Shaping a minibinder against a DUF1573 protein

The starting design is a helical minibinder of 94 residues that sits across the strands and loops of its target, a DUF1573 domain-containing protein from Verrucomicrobiota. Every structure and binding effect here comes from computation, not experiment.

Target sequence: MRFIRLLPLLALSLSFLGARASAELKWDHPVQTFHRVPEDKEIDAHFPFKNVGATPVTIKTVRTSCGCTTAHLEKKTYAPGETGEVVLHFTFGDRKGAYRKSATVTIDDKAIEPYVIGLIIDIHDPVTMTPALVYWKKGDPTEARNVQFTVEAGQPVHIKSVTSSNPRLAAKLETTKAGEQYAISVTPTDTAQKESAEISIQTDFPSDAPRAYTIHARIK

Starting binder: MSERLEETYRDLMDLYDDLDPEALKFVAQDIFQVYERISEEEPPSEEVVRAYRELKEAFMDRDGEVTAREVKSFVRAAYNEGYDSLLEELRGLQ

Predicted starting complex, target first:
């Protein structure tokens, strides 16, 4: 009769065998949101994690979605209970508006799906170009297209030069109100053939690393 | 649908089909600027809001690399409900 009472203890022992040897990272803030301005030029986003598993975890890769974003990790292997972080470095370049940048974190346990961490960033540029693209159909009248370059109040931006990459799509600057409003006219020599140009607008903004703005011109 | 609106729609569709990927990035930014201004004063249907969100999300996810198909899908949604203030302003940028 005492032999039957030992089976419950063995069953309890067997139930613990399934809880072992799992690798797992826990991320406090896997998605982060930022509001920035061109003067900031770049950000570092910090993604802290903890090894909440029972075994050491080795991070094998951190792959970013584009070359504008790089990842930094001080070490690869984390003991149970140990914390670390991945830092995503994003360089704005000439970007404006909203973007989502991500990284995929792969660990040394193939049974564990890769982790996705990411940032959402809105880059508020005080300059608006209306429109950013100008175009003509082949055979259209040879008429200028006008772009309004508008600057938000309280953030003066001065145009230093306007240059076309293609002399057959000429650009001309008119200053409406210095620091605040400009008109750029783009005039084709003719519309007989397909043409393209980038009209580069050099500014004084931001003061330490000025941003260039680009009008795109096409004869299609 | 008016004859003018249909002509505007066809002109926009033809333009987007002929543009290179870099130019489509800037077309999308022009669309965002126009839509966000006009939709504040004249809110469209849920169908147009959804189509706009899909274009915006594609832009955000792919570093601005949107396709002609994605741009056209939004503009078609606007055309189908007769969102002519939007379409006329997009045409006027050209």
């Amino acid at each position: 009769m005492r032999f039957i009472r030992l089976l419950p203890l063995l069953a309890l022992s067997l139930s613990f065998l399934g809880a072992r040897a799992s690798a797992e990272l826990k991320w406090d803030h896997p998605v982060q949101t930022f509001h920035r301005v061109p003067e900031d030029k770049e950000i570092d986003a910090h993604f802290p994690f903890k090894n909440v598993g029972a075994t050491p975890v080795t991070i094998k890769t951190v792959r970013t979605s584009c070359g504008c974003t790089t990842a930094h990790l001080e070490k690869k292997t984390y003991a149970p209970g140990e914390t670390g972080e991945v830092v995503l470095h994003f360089t704005f370049g000439d970007r404006k508006g909203a973007y989502r940048k991500s990284a995929t974190v792969t660990i040394d346990d193939k049974a564990i799906e890769p982790y996705v961490i990411g940032l959402i960033i809105d880059i508020h540029d005080p300059v608006t170009m209306t429109p950013a693209l100008v175009y003509w159909k082949k055979g259209d009248p040879t008429e200028a297209r006008n772009v309004q370059f508008t600057v938000e109040a309280g953030q003066p931006v001065h145009i230093k030069s306007v240059t076309s990459s293609n002399p057959r799509l000429a650009a001309k600057l008119e200053t409406t109100k210095a620091g605040e409003q400009y008109a750029i006219s783009v005039t084709p020599t003719d519309t007989a053939q397909k043409e393209s140009a980038e009209i580069s607008i050099q500014t004084d903004f931001p003061s330490d690393a000025p941003r260039a703005y680009t009008i795109h011109a096409r004869i299609k | 649908m008016s004859e003018r609106l249909e002509e505007t729609y066809r002109d926009l569709m033809d333009l987007y089909d002929d543009l290179d990927p870099e130019a489509l990035k800037f077309v999308a930014q022009d669309i965002f600027q126009v839509y966000e201004r006009i939709s504040e004063e004249e809110p469209p249907s849920e169908e147009v809001v959804r189509a706009y969100r899909e274009l915006k999300e594609a832009f955000m996810d792919r570093d601005g690399e949107v396709t002609a198909r994605e741009v056209k899908s939004f503009v078609r949604a606007a055309y189908n409900e007769g969102y002519d203030s939007l379409l006329e302003e997009l045409r006027g940028l050209q």

In the binder's first helix, D11 pairs with target K137 and L15 leans on target Y135. The second helix crosses target P131, A132 and L133. Binder F59 and M60, in the third helix, rest against target Y99, while nearby D61 and D63 reach a basic target patch made of R95, R100 and K101.

Is binding increased, decreased or unchanged when D18E, E22S and E42Q are made together? It is predicted to increase. Binder D18 only rests against target K220, whereas the longer E18 forms a salt bridge with target K194. E22S removes a negative charge from beside target E198, probably easing repulsion, though it gives up most contact with target H216. Binder position 42 has no lasting contact either way. Elsewhere, binder E7 pairs with target K137, D11 settles against that lysine, and L12 meets target Y135. No single swap can take the credit, and all three carry forward as the current lead.

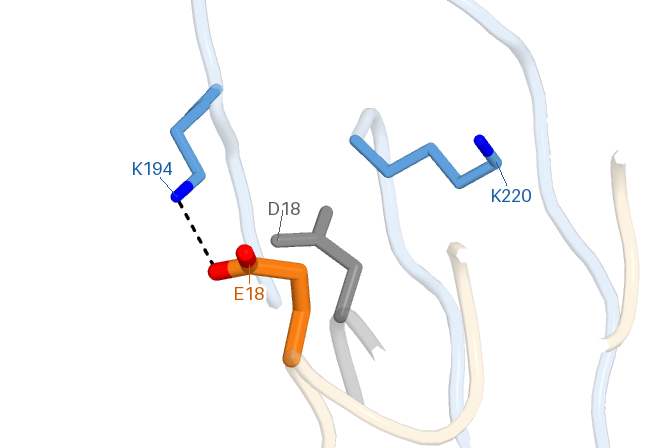
D18E beside target K194 and K220, with the old side chain in gray, the new one in orange and target residues in blue. Only one of the repeated predictions is pictured each time, with dashes for its possible hydrogen bonds; a bond that most other predictions lack is treated as absent in the text.

What does D63V do to binding strength? Predicted strength drops sharply. D63, in a binder loop, forms salt bridges with target R95 and K101. Valine offers these charges no partner, which likely explains why the design can no longer be placed reliably on the target. The current lead keeps D63.

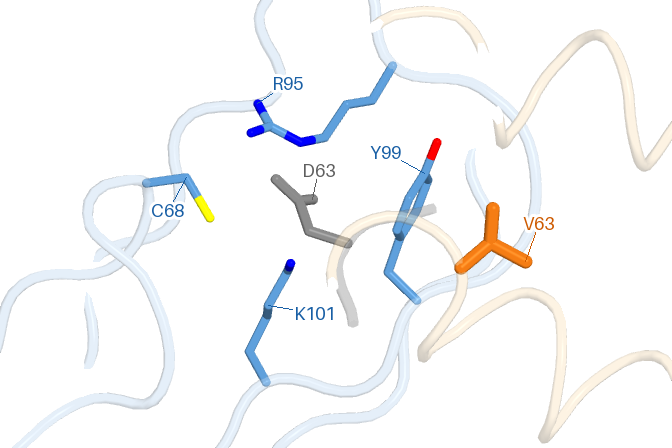
D63V overlaid on the earlier pose, near target R95, Y99 and K101.

Does binding rise after M60L? No, it is computed to fall steeply. Both side chains lie against target A98, Y99 and R100, but with leucine the hydrogen bond between the binder's backbone and that of R100 disappears. Binder D30 also leaves target P131. Branched leucine may fit less easily than flexible methionine, holding the backbones apart. M60 stays.

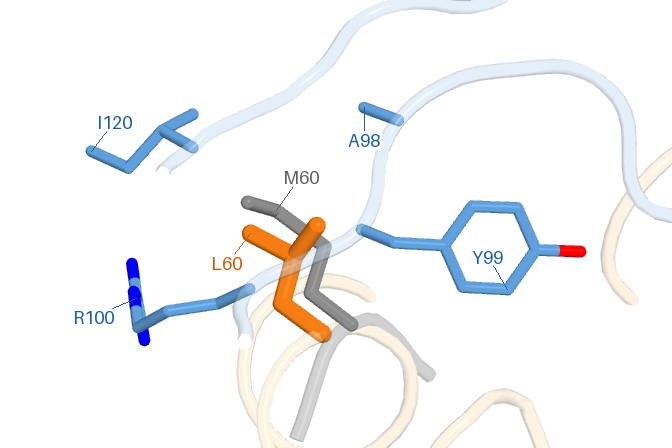
M60L among target A98, Y99, R100 and I120.

Should E18Y go into an affinity-maturation round? No, it seems to undermine predicted binding badly. The salt bridge to target K194 is lost, the binder shifts, and the tyrosine merely grazes target R63. Binder E7 and D11 lose contacts with target K137, as L12 does with target Y135. A bulky, neutral ring apparently cannot hold this helix in place, so E18 remains.

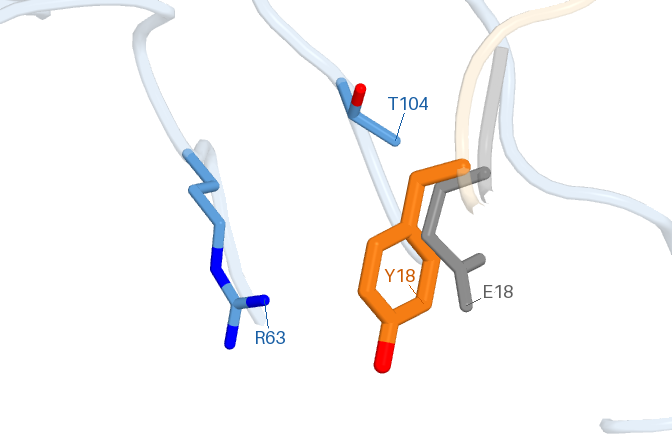
E18Y with the binders superimposed, showing target R63 and T104.

Does D61N weaken or strengthen association with the target? It does neither appreciably, by prediction. The binder's salt bridge with target R100 becomes a hydrogen bond to the same residue. Asparagine is about the size of aspartate, suggesting that a well-placed polar group suffices here even without a charge. With nothing gained, the current lead retains D61.

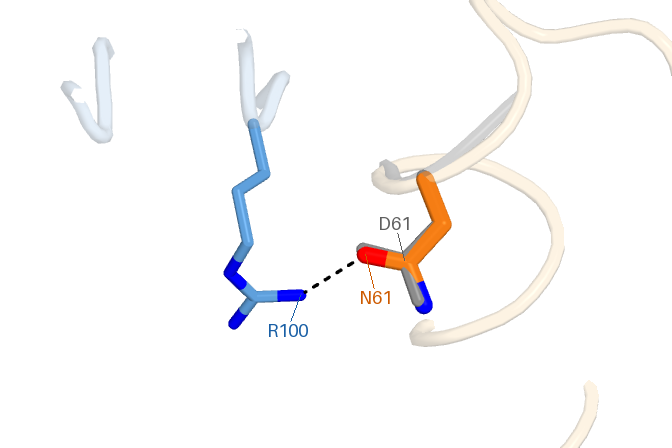
D61N next to target R100.

Does E18Q leave binding higher, lower or unchanged? Modelled binding is much lower. Glutamine has the reach of glutamate but cannot form its salt bridge with target K194, and no dependable binding arrangement emerges. Taken with the tyrosine result, this points to a need for negative charge at binder position 18. The swap is dropped.

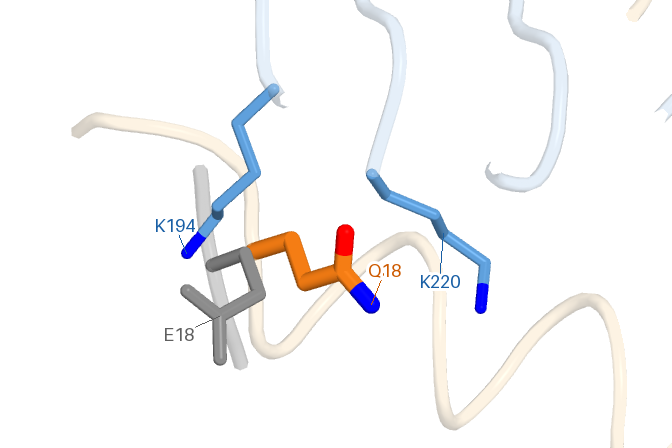
E18Q overlaid on the earlier pose, near target K194 and K220.

How do D11Y, M60I and L93I together affect binding strength? It is expected to decrease. Binder position 11 trades its salt bridge with target K137 for contact with target Y135. I60 preserves methionine's contacts, including the backbone bond to target R100, and I93 newly reaches target P131. The binder's second helix gains hydrogen bonds, but in the first, E7, L12 and L15 lose contacts with target K137, Y135 and K220, respectively. Loosening that helix may outweigh the gains, though the blame cannot be assigned to one swap. None is kept.

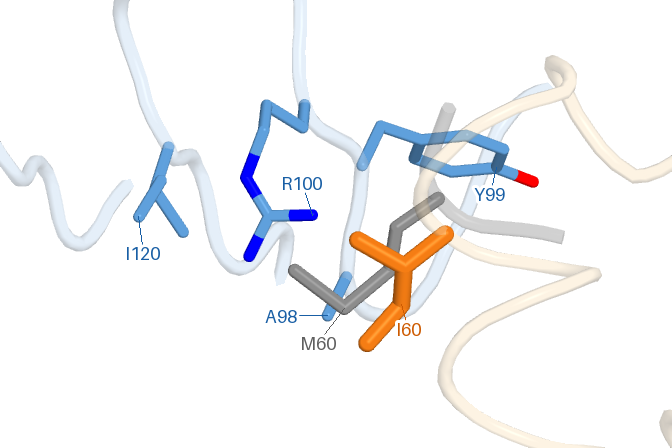
M60I among target A98, Y99, R100 and I120.

Does binding go up with D30L? No, the prediction is that it falls. Binder D30 nestles against target P131 and hydrogen-bonds to the backbone of target A132. A leucine side chain cannot make that bond and finds no stable contact of its own. Binder L12, K25 and V27 also slip away from target Y135, Y99 and L133, respectively. Despite its nonpolar side chains, this target loop seems to want a polar partner for its backbone. D30 stays.

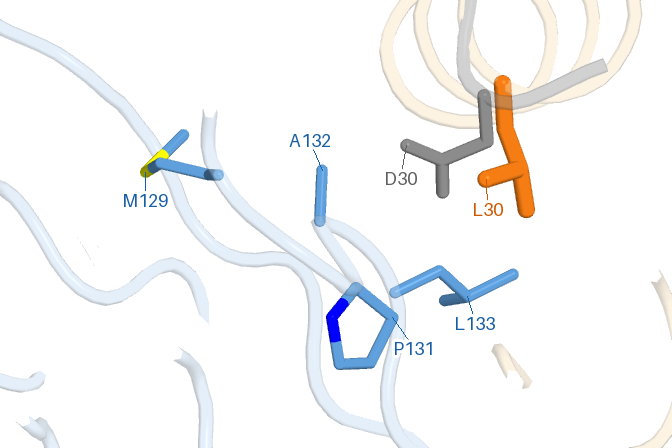
D30L facing target M129, P131, A132 and L133.

Does L93I on its own belong in the next round of affinity maturation? It is optional, since predicted binding seems unaffected. Isoleucine touches target P131 where leucine has no persistent contact, while binder K25 parts from target Y99. This suggests that the earlier triple swap suffers mainly from its other changes. The current lead keeps L93.

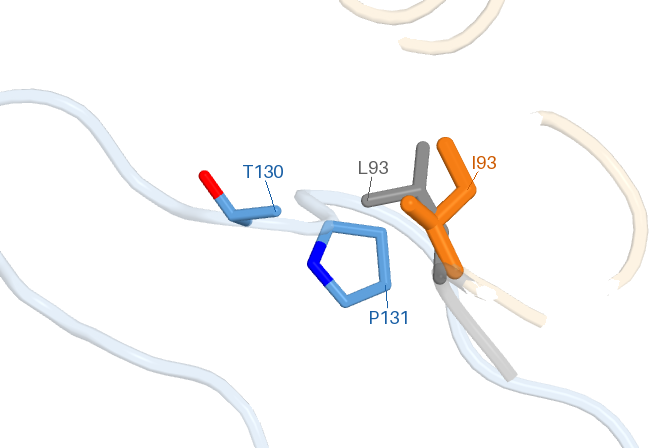
L93I beside target T130 and P131.

Does G64W tighten or loosen the association? It loosens the modelled association greatly. Binder G64 just brushes target Y99, and with tryptophan the binder's placement becomes uncertain. There may be too little room for the large ring, or the loop may need a backbone shape that favors glycine. The swap is set aside.

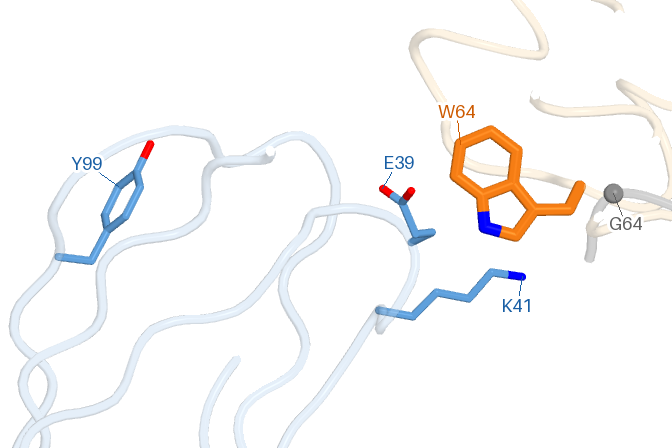
G64W with target E39, K41 and Y99.

Is binding increased, decreased or unchanged by V27I? Computed binding is increased. Valine rests on target L133, and isoleucine, a carbon larger, covers target A132 as well, plausibly filling out this hydrophobic patch. The binder's first helix also gains contact, with E7 against target K137 and both D11 and D14 against target K220, although binder L19 leaves target R218. This design becomes the current lead.

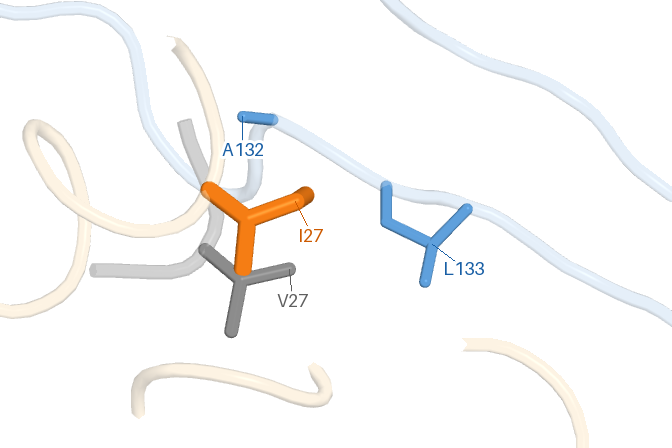
V27I against target A132 and L133.

What is the impact of combining D14R, A23L and D63W? Predicted binding strength plunges, and the design has no convincing position on the target. D14R puts a positive charge where aspartate pairs with target K220. A23L adds bulk where alanine already touches target H216. D63W removes the partner of target R95 and K101. The last echoes D63V, but any of these swaps could contribute, and all are discarded.

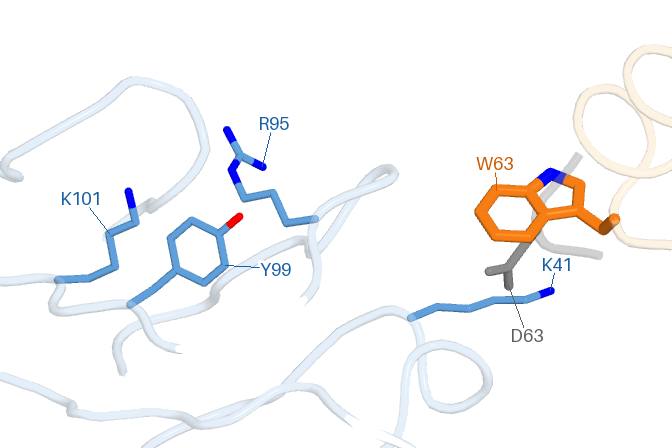
D63W with target K41, R95, Y99 and K101.

Does binding rise with D61E? No, it is predicted to fall a long way. Glutamate keeps the salt bridge with target R100 and even lies against that arginine, so the local contacts do not explain the loss. Farther off, binder D14, K25 and D30 lose close contact with target K220, Y99 and P131, respectively. Since asparagine is tolerated, length may matter more than charge here, with the longer chain nudging the binder out of place. D61 remains.

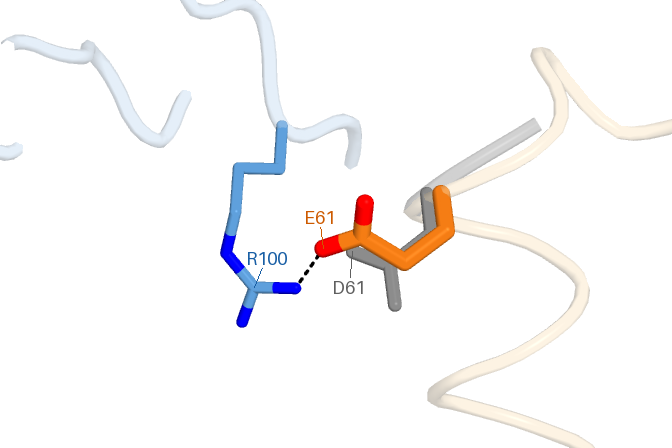
D61E next to target R100.

Should F26D be taken into affinity maturation? Yes, it appears to boost computed binding. Binder F26 lies across target T214 and H216. Aspartate gives up the threonine but stays against the histidine and adds a hydrogen bond to it, while binder K25 loses touch with target Y99. This polar stretch of strand may suit a hydrogen-bonding partner better than a hydrophobic ring. The swap joins the current lead.

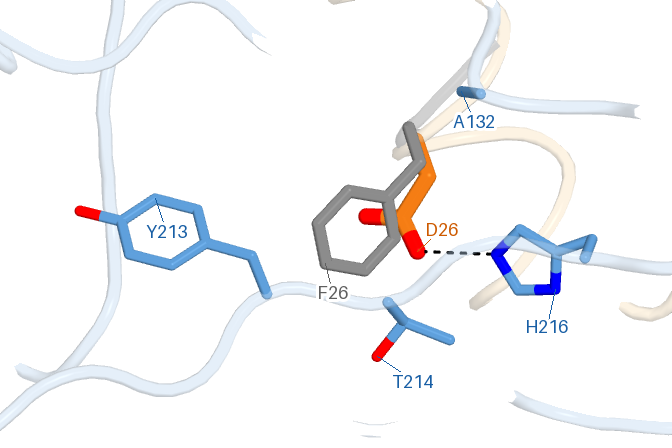
F26D near target A132, Y213, T214 and H216.

Does D11Q weaken or strengthen the binder's hold? It severely weakens the predicted hold. Binder D11 forms salt bridges with target K137 and K220 and hydrogen-bonds to target Y135. With neutral glutamine, no trustworthy arrangement of the complex appears. The charge is probably what matters, consistent with the milder setback in the design containing D11Y. D11 is retained.

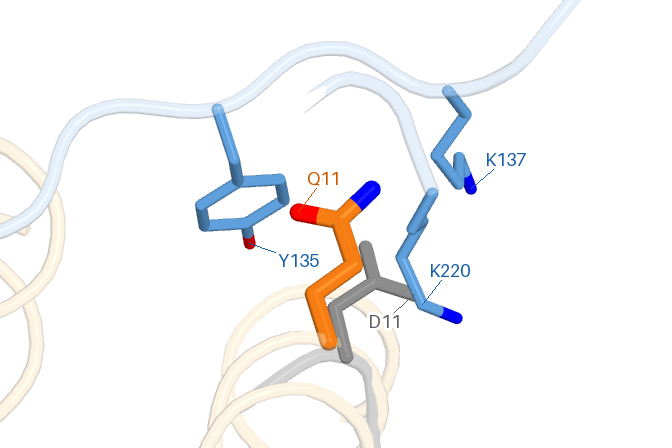
D11Q overlaid on the earlier pose, near target Y135, K137 and K220.

The best design overall carries D18E, E22S, F26D, V27I and E42Q, and is predicted to bind far better than the starting one.

Final binder: MSERLEETYRDLMDLYDELDPSALKDIAQDIFQVYERISEEQPPSEEVVRAYRELKEAFMDRDGEVTAREVKSFVRAAYNEGYDSLLEELRGLQ

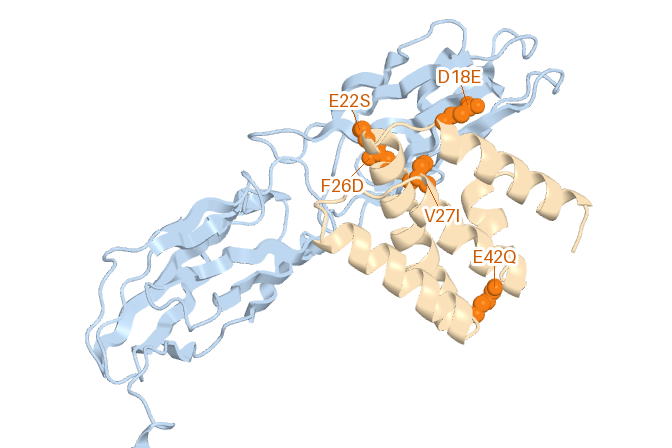
The whole final complex, with the target in pale blue, the binder in pale orange and side chains that differ from the start as orange spheres.

The predictions favor a binder that meets this target's basic patches with acids. Binder D11 and E18, supported by E7 and D14, engage the target lysines K137, K194 and K220, while binder D63 pairs with target R95 and K101. Opposite target R100, position 61 does best with a short polar side chain, either aspartate or asparagine.

Between the charged patches, they favor hydrophobic L15 and I27 on target L133, with D26 hydrogen-bonding to target H216 and D30 to the backbone of target A132. Methionine suits binder position 60, where the two backbones meet, and glycine suits position 64. The changes to avoid are removing the charge at 11, 18 or 63, lengthening 61, putting leucine at 30 or 60, and placing a large ring at 64.